The binder in this study covers a mostly helical face of a non-specific lipid-transfer protein from the Phaseoleae, a group of legumes. Leucine side chains run along this surface, with a proline toward one end and charged residues around the rim. The binder is a helical miniprotein of 75 residues.

Target sequence: MKRVSTFIVLLLTAAAMKPANGFSCVEAKLSLLACLPFLTSSQESPSSACCNAVSNVRASAPTKPELREACQCLTAAVGEFPNLDKDRAIQLPELCNVDVGFPLTKDIDCNTISL

Starting binder: SEEEEQEEAEAAIEELIIMLEMMVKILKEAGKKRALRKAKKFLKEVKRILKEGKASPKVVAELEAKFEAISAAAQ

Predicted complex (target, then binder):
């Protein structure tokens, strides 16, 4: 039986095919905590940890329904923290070179993402 | 300067405290009891370090690494 290499390939493909979908609001909020120094104006630009988190959150919501869920989650989270700079929050994906796929505004309506 | 470096380290620790207080709130709402306990213990440690005047660039780096480890373990 010569199947050891097959097991290694299966493990590698499983890791490479790890699902990028399946948005979790808890995980998104936890990872985006790295962005708080920028969002509260304590730093002039987002850190590399912050931009990695933005990229990962975007990747976790690859479909329109997941993206709408992410929008609802993060909009509610911003409302929990009135000291956040909303202009910085809007600019954050562009500053991190992450395409969210819809226009960001201060008064975003997450229902518009259905398109 | 050493004084400027100390002030920057203290500001970084103050930011970390704000981030940890938010992490505690998120973990409590999510019902993640083990991660919540770790985050609360760490928050107390960070506050003590700031109060005792032990802020430094090395300490900041160590605390930031522990923050990331707790966050990753909670996910």
């Amino acid at each position: 039986m010569k199947r050891v290499s097959t097991f290694i390939v299966l493990l590698l493909t499983a890791a490479a095919m790890k699902p990028a979908n399946g948005f979790s609001c808890v995980e998104a909020k936890l990872s985006l905590l790295a962005c708080l120094p920028f969002l509260t104006s304590s730093q002039e630009s987002p850190s590399s940890a912050c931009c990695n988190a933005v990229s990962n959150v975007r990747a976790s919501a690859p479909t329109k329904p997941e993206l709408r869920e992410a929008c609802q989650c993060l909009t509610a989270a911003v409302g929990e923290f009135p000291n956040l700079d909303k202009d910085r929050a809007i600019q954050l994906p562009e500053l991190c070179n992450v395409d969210v796929g819809f226009p960001l505004t201060k008064d975003i309506d997450c229902n518009t993402i259905s398109l | 300067s050493e004084e400027e470096e100390q002030e920057e380290a203290e500001a970084a620790i103050e930011e970390l405290i704000i981030m940890l207080e938010m992490m505690v709130k998120i973990l409590k709402e999510a019902g993640k009891k083990r991660a919540l306990r770790k985050a609360k213990k760490f928050l107390k440690e960070v506050k003590r370090i700031l109060k005792e005047g032990k802020a430094s660039p090395k300490v900041v780096a160590e605390l930031e690494a522990k923050f990331e480890a707790i966050s990753a373990a909670a996910q």

At the start, the binder's first helix makes most of the contacts. Its E15 and M19 meet target P37 and L36, while its M22, M23 and I26 gather around target L33. Binder L27 and A30 cover target L30 and V26. From the third helix, F67 also reaches target L33, and the terminal Q75 lies against target E27.

All structures and binding effects here are computed, and none is an experimental measurement. Each variant is built on the best design so far and compared with it.

## Leucine at 18

Q: What does I18L, in the binder's first helix, do?

A: Computed binding stays about level. I18 has no consistent contact with the target, whereas leucine reaches target L36. The added hydrophobic contact brings no clear benefit, so the starting design stays.

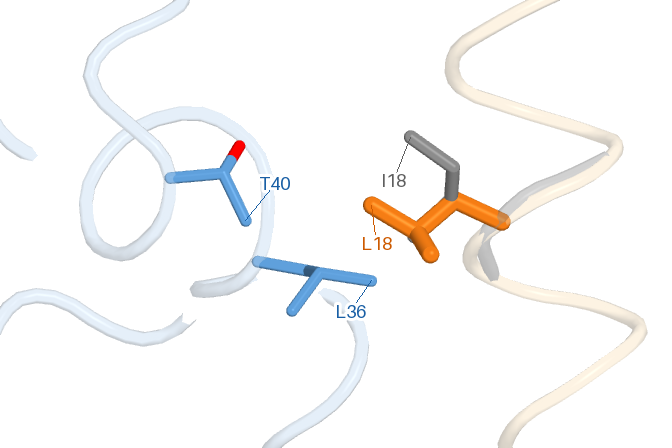
Close-up of I18L near target L36 and T40, with the old side chain in gray, the new one in orange and target residues in blue. Here and below, any dashes link polar atoms that lie close in one sampled model; the text follows the consensus of the predictions, so the two can differ.

## Tyrosine at 75

Q: How does Q75Y, at the binder's C-terminus, fare?

A: Predicted affinity is essentially unchanged. Glutamine rests against target E27, while tyrosine only grazes E27, L30 and S31. The binder also repositions, losing the contacts of its E15 with target P37 and its L27 with target L30. The change is set aside.

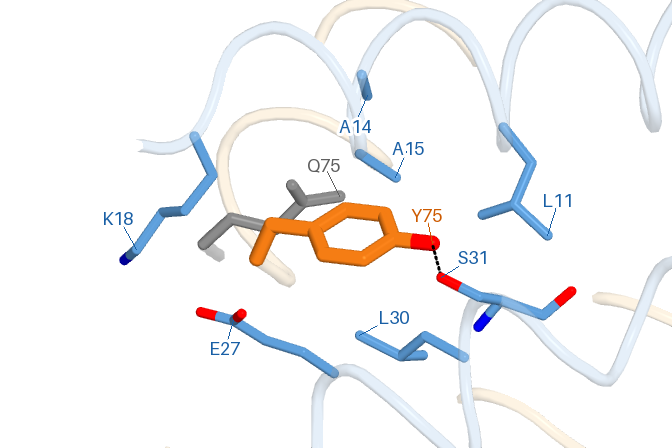
Q75Y with target residues including E27, L30 and S31, the old binder overlaid on the new pose.

## Valine at 19

Q: What follows from M19V in the first helix?

A: The change is expected to reduce affinity. Methionine lies against target L36, but with valine the complex has no reliably predicted arrangement. A short, branched side chain may fail to reach across the gap, and valine is also less suited to helices. M19 stays.

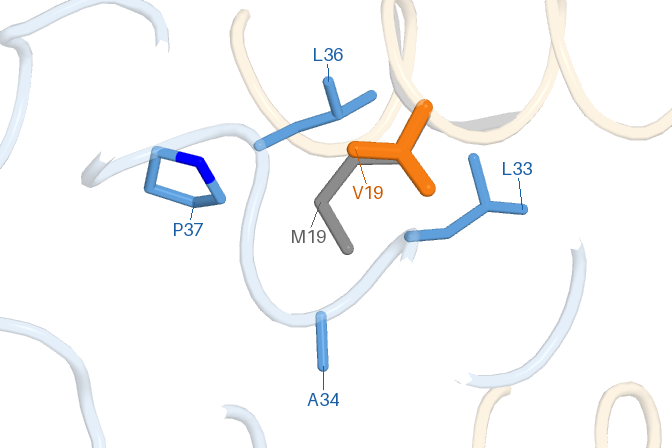
M19V laid onto the earlier design's pose, beside target L33, A34, L36 and P37.

## Isoleucine at 67

Q: What is the effect of F67I in the third helix?

A: This variant comes out behind in the prediction. Phenylalanine contacts target L33, whereas isoleucine ends up against target L10 as the binder settles differently. Binder E15 also leaves target P37. The ring may help maintain the original arrangement, and the change is dropped.

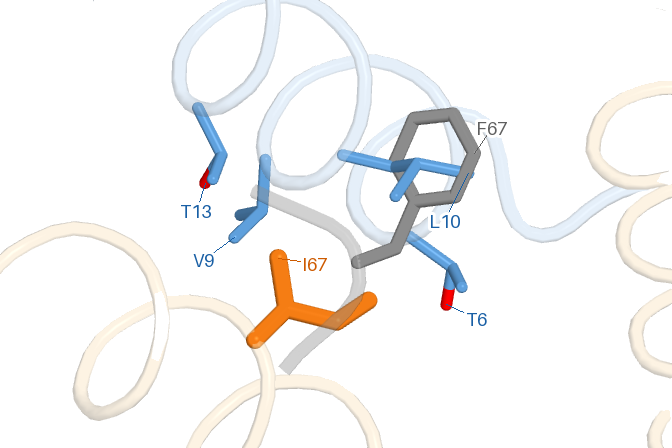
F67I near target T6, V9, L10 and T13, the old binder overlaid on the new pose.

## Tyrosine at 67

Q: And F67Y, at the same position?

A: It is predicted to stabilize the complex. The contacts do not explain why: tyrosine touches target L33 more lightly than phenylalanine does, and binder M23 loses its contact with L33. Perhaps the hydroxyl suits a partly exposed site while the ring is preserved. F67Y joins the best design so far.

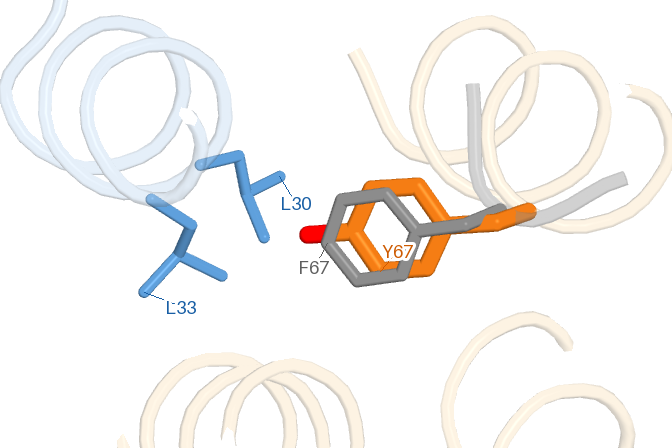
F67Y beside target L30 and L33.

## Tyrosine at 15

Q: What happens with E15Y in the first helix?

A: Computed binding goes down. Glutamate simply rests on target P37. Tyrosine lies against target L36, P37 and S42, and hydrogen-bonds to T40 and the backbone of L36. That richer interface does not account for the result, though fitting a rigid ring and burying polar groups may carry a cost. The change is not kept.

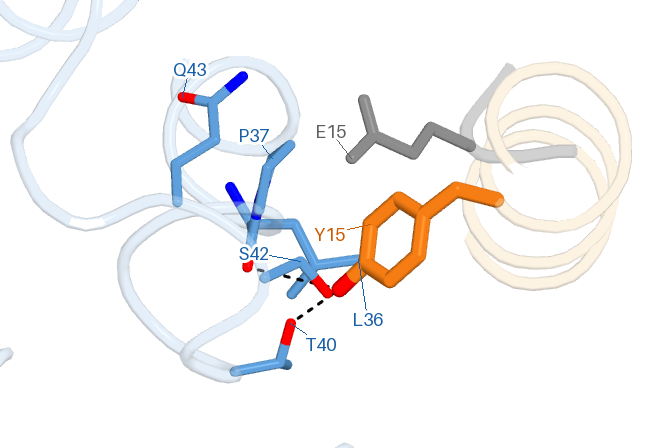
E15Y among target L36, P37, T40, S42 and Q43.

## Glycine at 67

Q: How does the design respond to Y67G?

A: The change is expected to reduce affinity sharply. Tyrosine only brushes target L33, yet with glycine no dependable binding geometry emerges. Glycine removes the ring and tends to loosen helices, so this position may support the binder's own shape. Y67 remains.

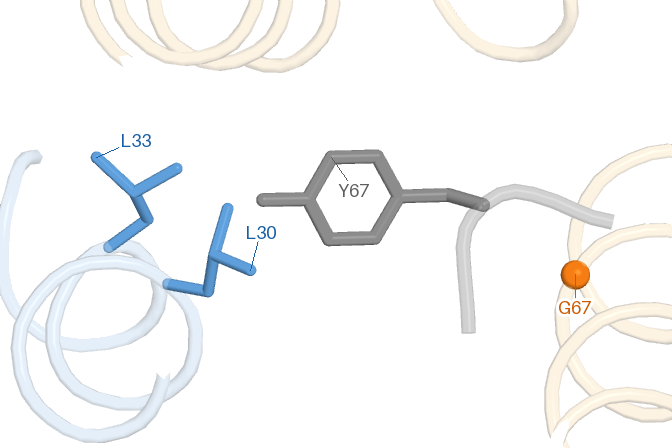
Y67G laid onto the earlier design's pose, near target L30 and L33.

## Arginine at 32

Q: What does K32R do in the loop after the first helix?

A: The prediction hardly moves. Lysine leans on target V26, and arginine touches it more faintly. Both are long and positively charged, which may make them nearly interchangeable at this edge. Lysine is retained.

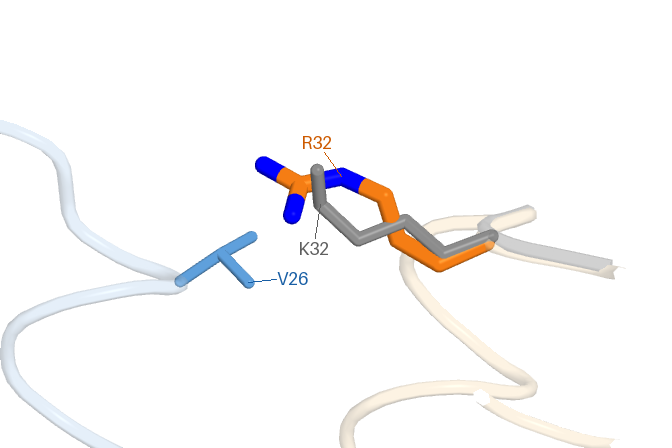
K32R next to target V26.

## Asparagine at 71

Q: What comes of S71N in the third helix?

A: This change is expected to enhance affinity. Serine scarcely reaches target L30, while asparagine sits against it and hydrogen-bonds to its backbone. Binder M23 also regains contact with target L33. The slightly longer amide seems able to serve both a hydrophobic side chain and the polar backbone beneath it. S71N is carried forward alongside F67Y.

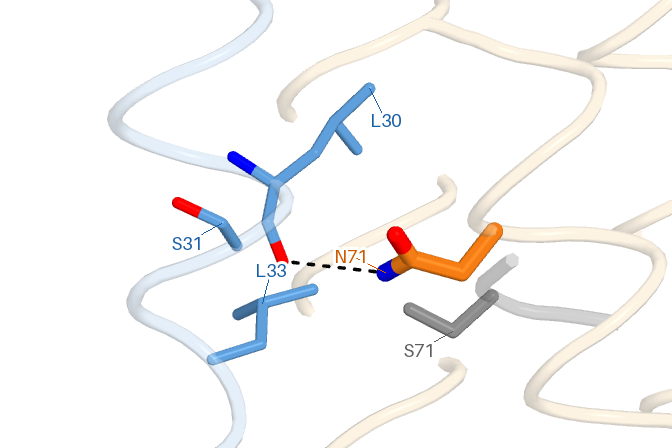
S71N with target L30, S31 and L33.

## Aspartate at 52

Q: What about E52D in the second helix?

A: Computed binding is much the same. Neither residue makes a lasting contact with the target, and the negative charge is conserved, so little effect is unsurprising. E52 stays.

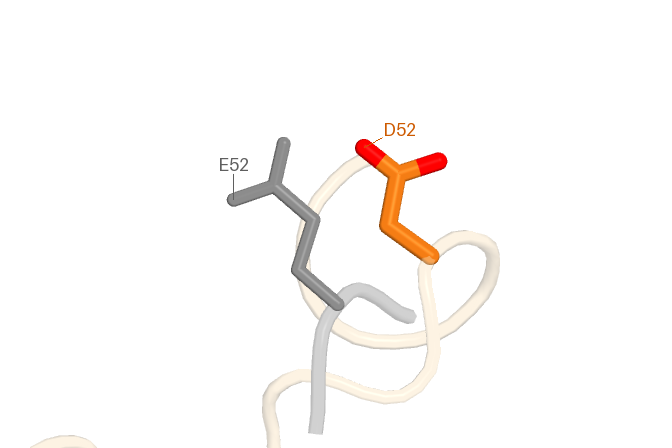
E52D, with no target residue close enough to be drawn.

## Methionine at 26

Q: How does I26M, in the first helix, turn out?

A: It is predicted to destabilize the complex greatly. Isoleucine nestles among target K29, L30 and L33. Methionine keeps K29 and L33 but exchanges L30 for F81, and the binder moves.

Binder E15 now hydrogen-bonds to target S42, and binder I18 and M22 reach target N83 and L84. Meanwhile binder E15, L27 and A30 lose target P37, L30 and V26, respectively. Isoleucine's compact, branched shape probably holds the helix in register, so it is kept.

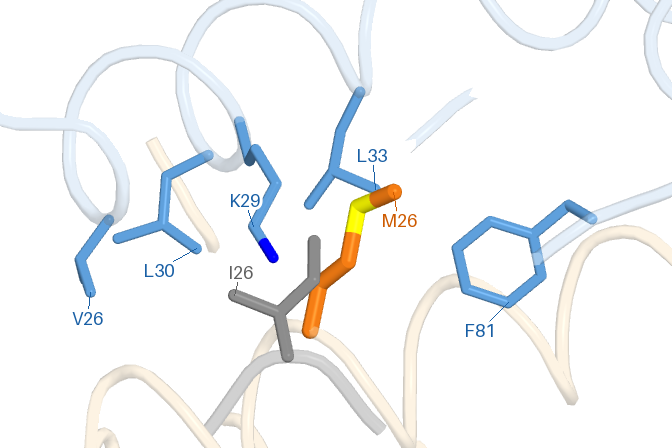
I26M among target V26, K29, L30, L33 and F81.

## Arginine at 67

Q: What is the result of Y67R?

A: The variant falls far behind in the prediction. Tyrosine's light touch on target L33 gives way to no stable contact, and binder Q75 loses target L30, its partner in the best design so far. Arginine is large, so size alone seems insufficient: isoleucine, glycine and arginine all lack the aromatic ring. Tyrosine stays.

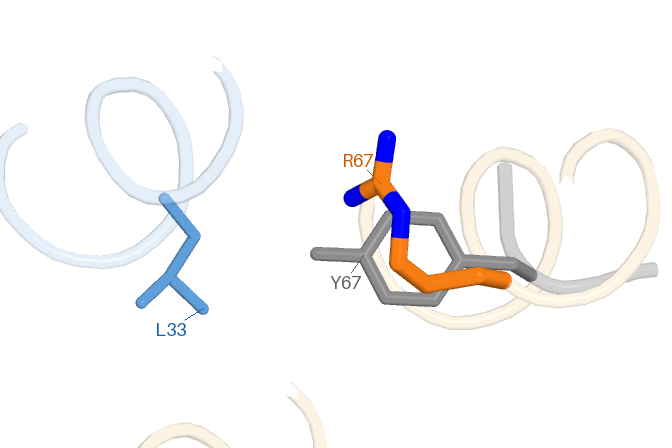
Y67R near target L33.

## Leucine at 74

Q: What does A74L do near the end of the third helix?

A: Computed binding drops steeply. Alanine just skims target L30, and leucine presses against it more fully. However, binder K32 loses target V26 and binder Q75 loses target L30. The extra bulk may wedge the surfaces apart, and the change is discarded.

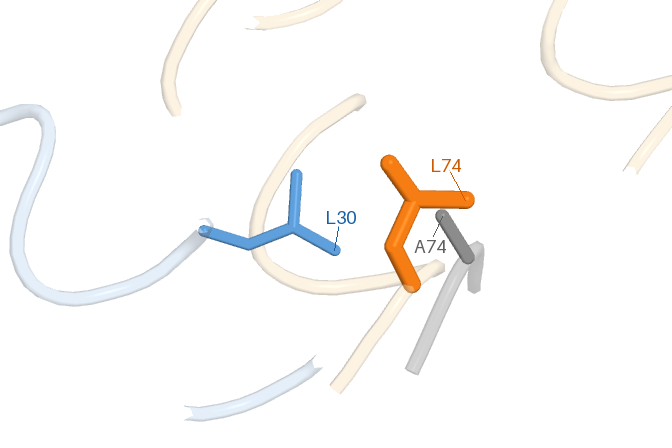
A74L beside target L30.

## Methionine at 74

Q: And how does A74M compare with the best design so far?

A: A large loss of affinity is predicted. Methionine also makes fuller contact with target L30 than alanine does, but binder Q75 loses that residue, and the salt bridge between binder E29 and target K29 disappears. Since branched and flexible replacements both suffer, space here is probably tight. Alanine is retained.

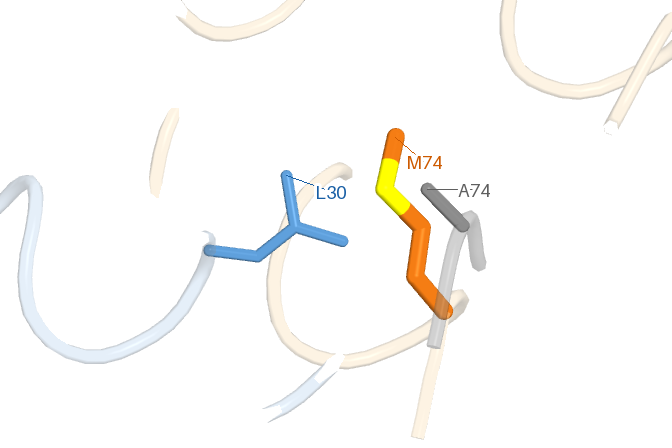
A74M beside target L30.

## Leucine at 75

Q: What happens to the binder's last residue with Q75L?

A: The change is predicted to destabilize the complex. Glutamine rests on target L30, and leucine contacts both L30 and E27. A purely hydrophobic group may be poorly suited to an exposed end beside an acidic residue, whereas glutamine and the earlier tyrosine both have polar tips. Q75 stays.

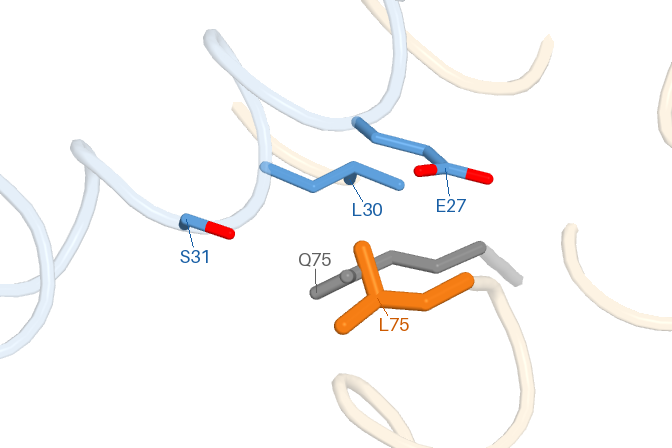
Q75L with target E27, L30 and S31.

## Methionine at 15

Q: What does E15M do in the first helix?

A: Computed binding goes up. Methionine lies against target P37, just as glutamate does. The likely difference is chemical: an uncharged, flexible chain suits proline's nonpolar ring, without the rigid bulk of the tyrosine tried earlier. The change is kept.

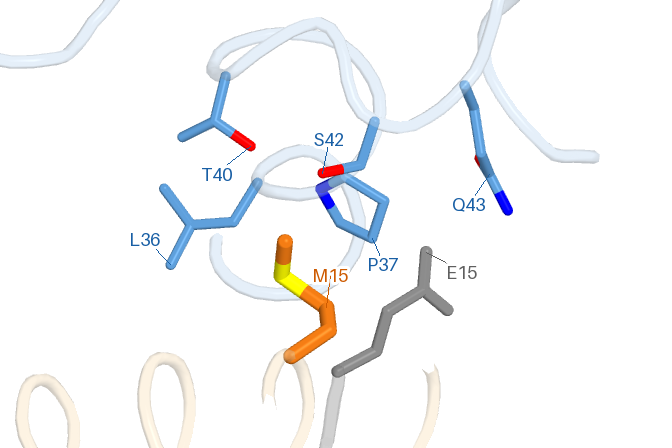
E15M among target L36, P37, T40, S42 and Q43.

## What this target wants

The best design overall carries E15M/F67Y/S71N. It comes out far ahead of the start in the prediction, with a confidently modelled interface.

Final binder: SEEEEQEEAEAAIEMLIIMLEMMVKILKEAGKKRALRKAKKFLKEVKRILKEGKASPKVVAELEAKYEAINAAAQ

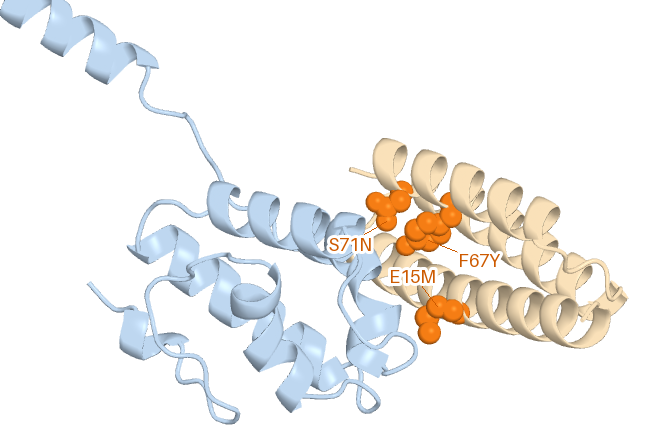
The whole final complex, with the target in pale blue, the binder in pale orange and side chains that differ from the start as orange spheres.

The predictions favor a hydrophobic stripe on the binder's first helix, covering target V26, L30, L33, L36 and P37. Methionine is preferred at binder positions 15 and 19, and isoleucine at 26. Binder M22, M23, L27 and A30 complete the stripe, and binder E29 pairs with target K29 despite lying near target E80, though none of these binder residues is varied here.

On the third helix, the predictions favor an aromatic ring at 67, preferably tyrosine, and asparagine at 71 to bond with the backbone of target L30. Position 74 does best small, and 75 with some polar character. Conservative changes at 18, 32 and 52 matter little.

They disfavor valine at 19, methionine at 26, loss of the ring at 67, bulk at 74 and leucine at 75. Extra contacts alone are a poor guide, as tyrosine at 15 shows: the favored side chains appear to be those that fit while leaving the rest of the interface seated.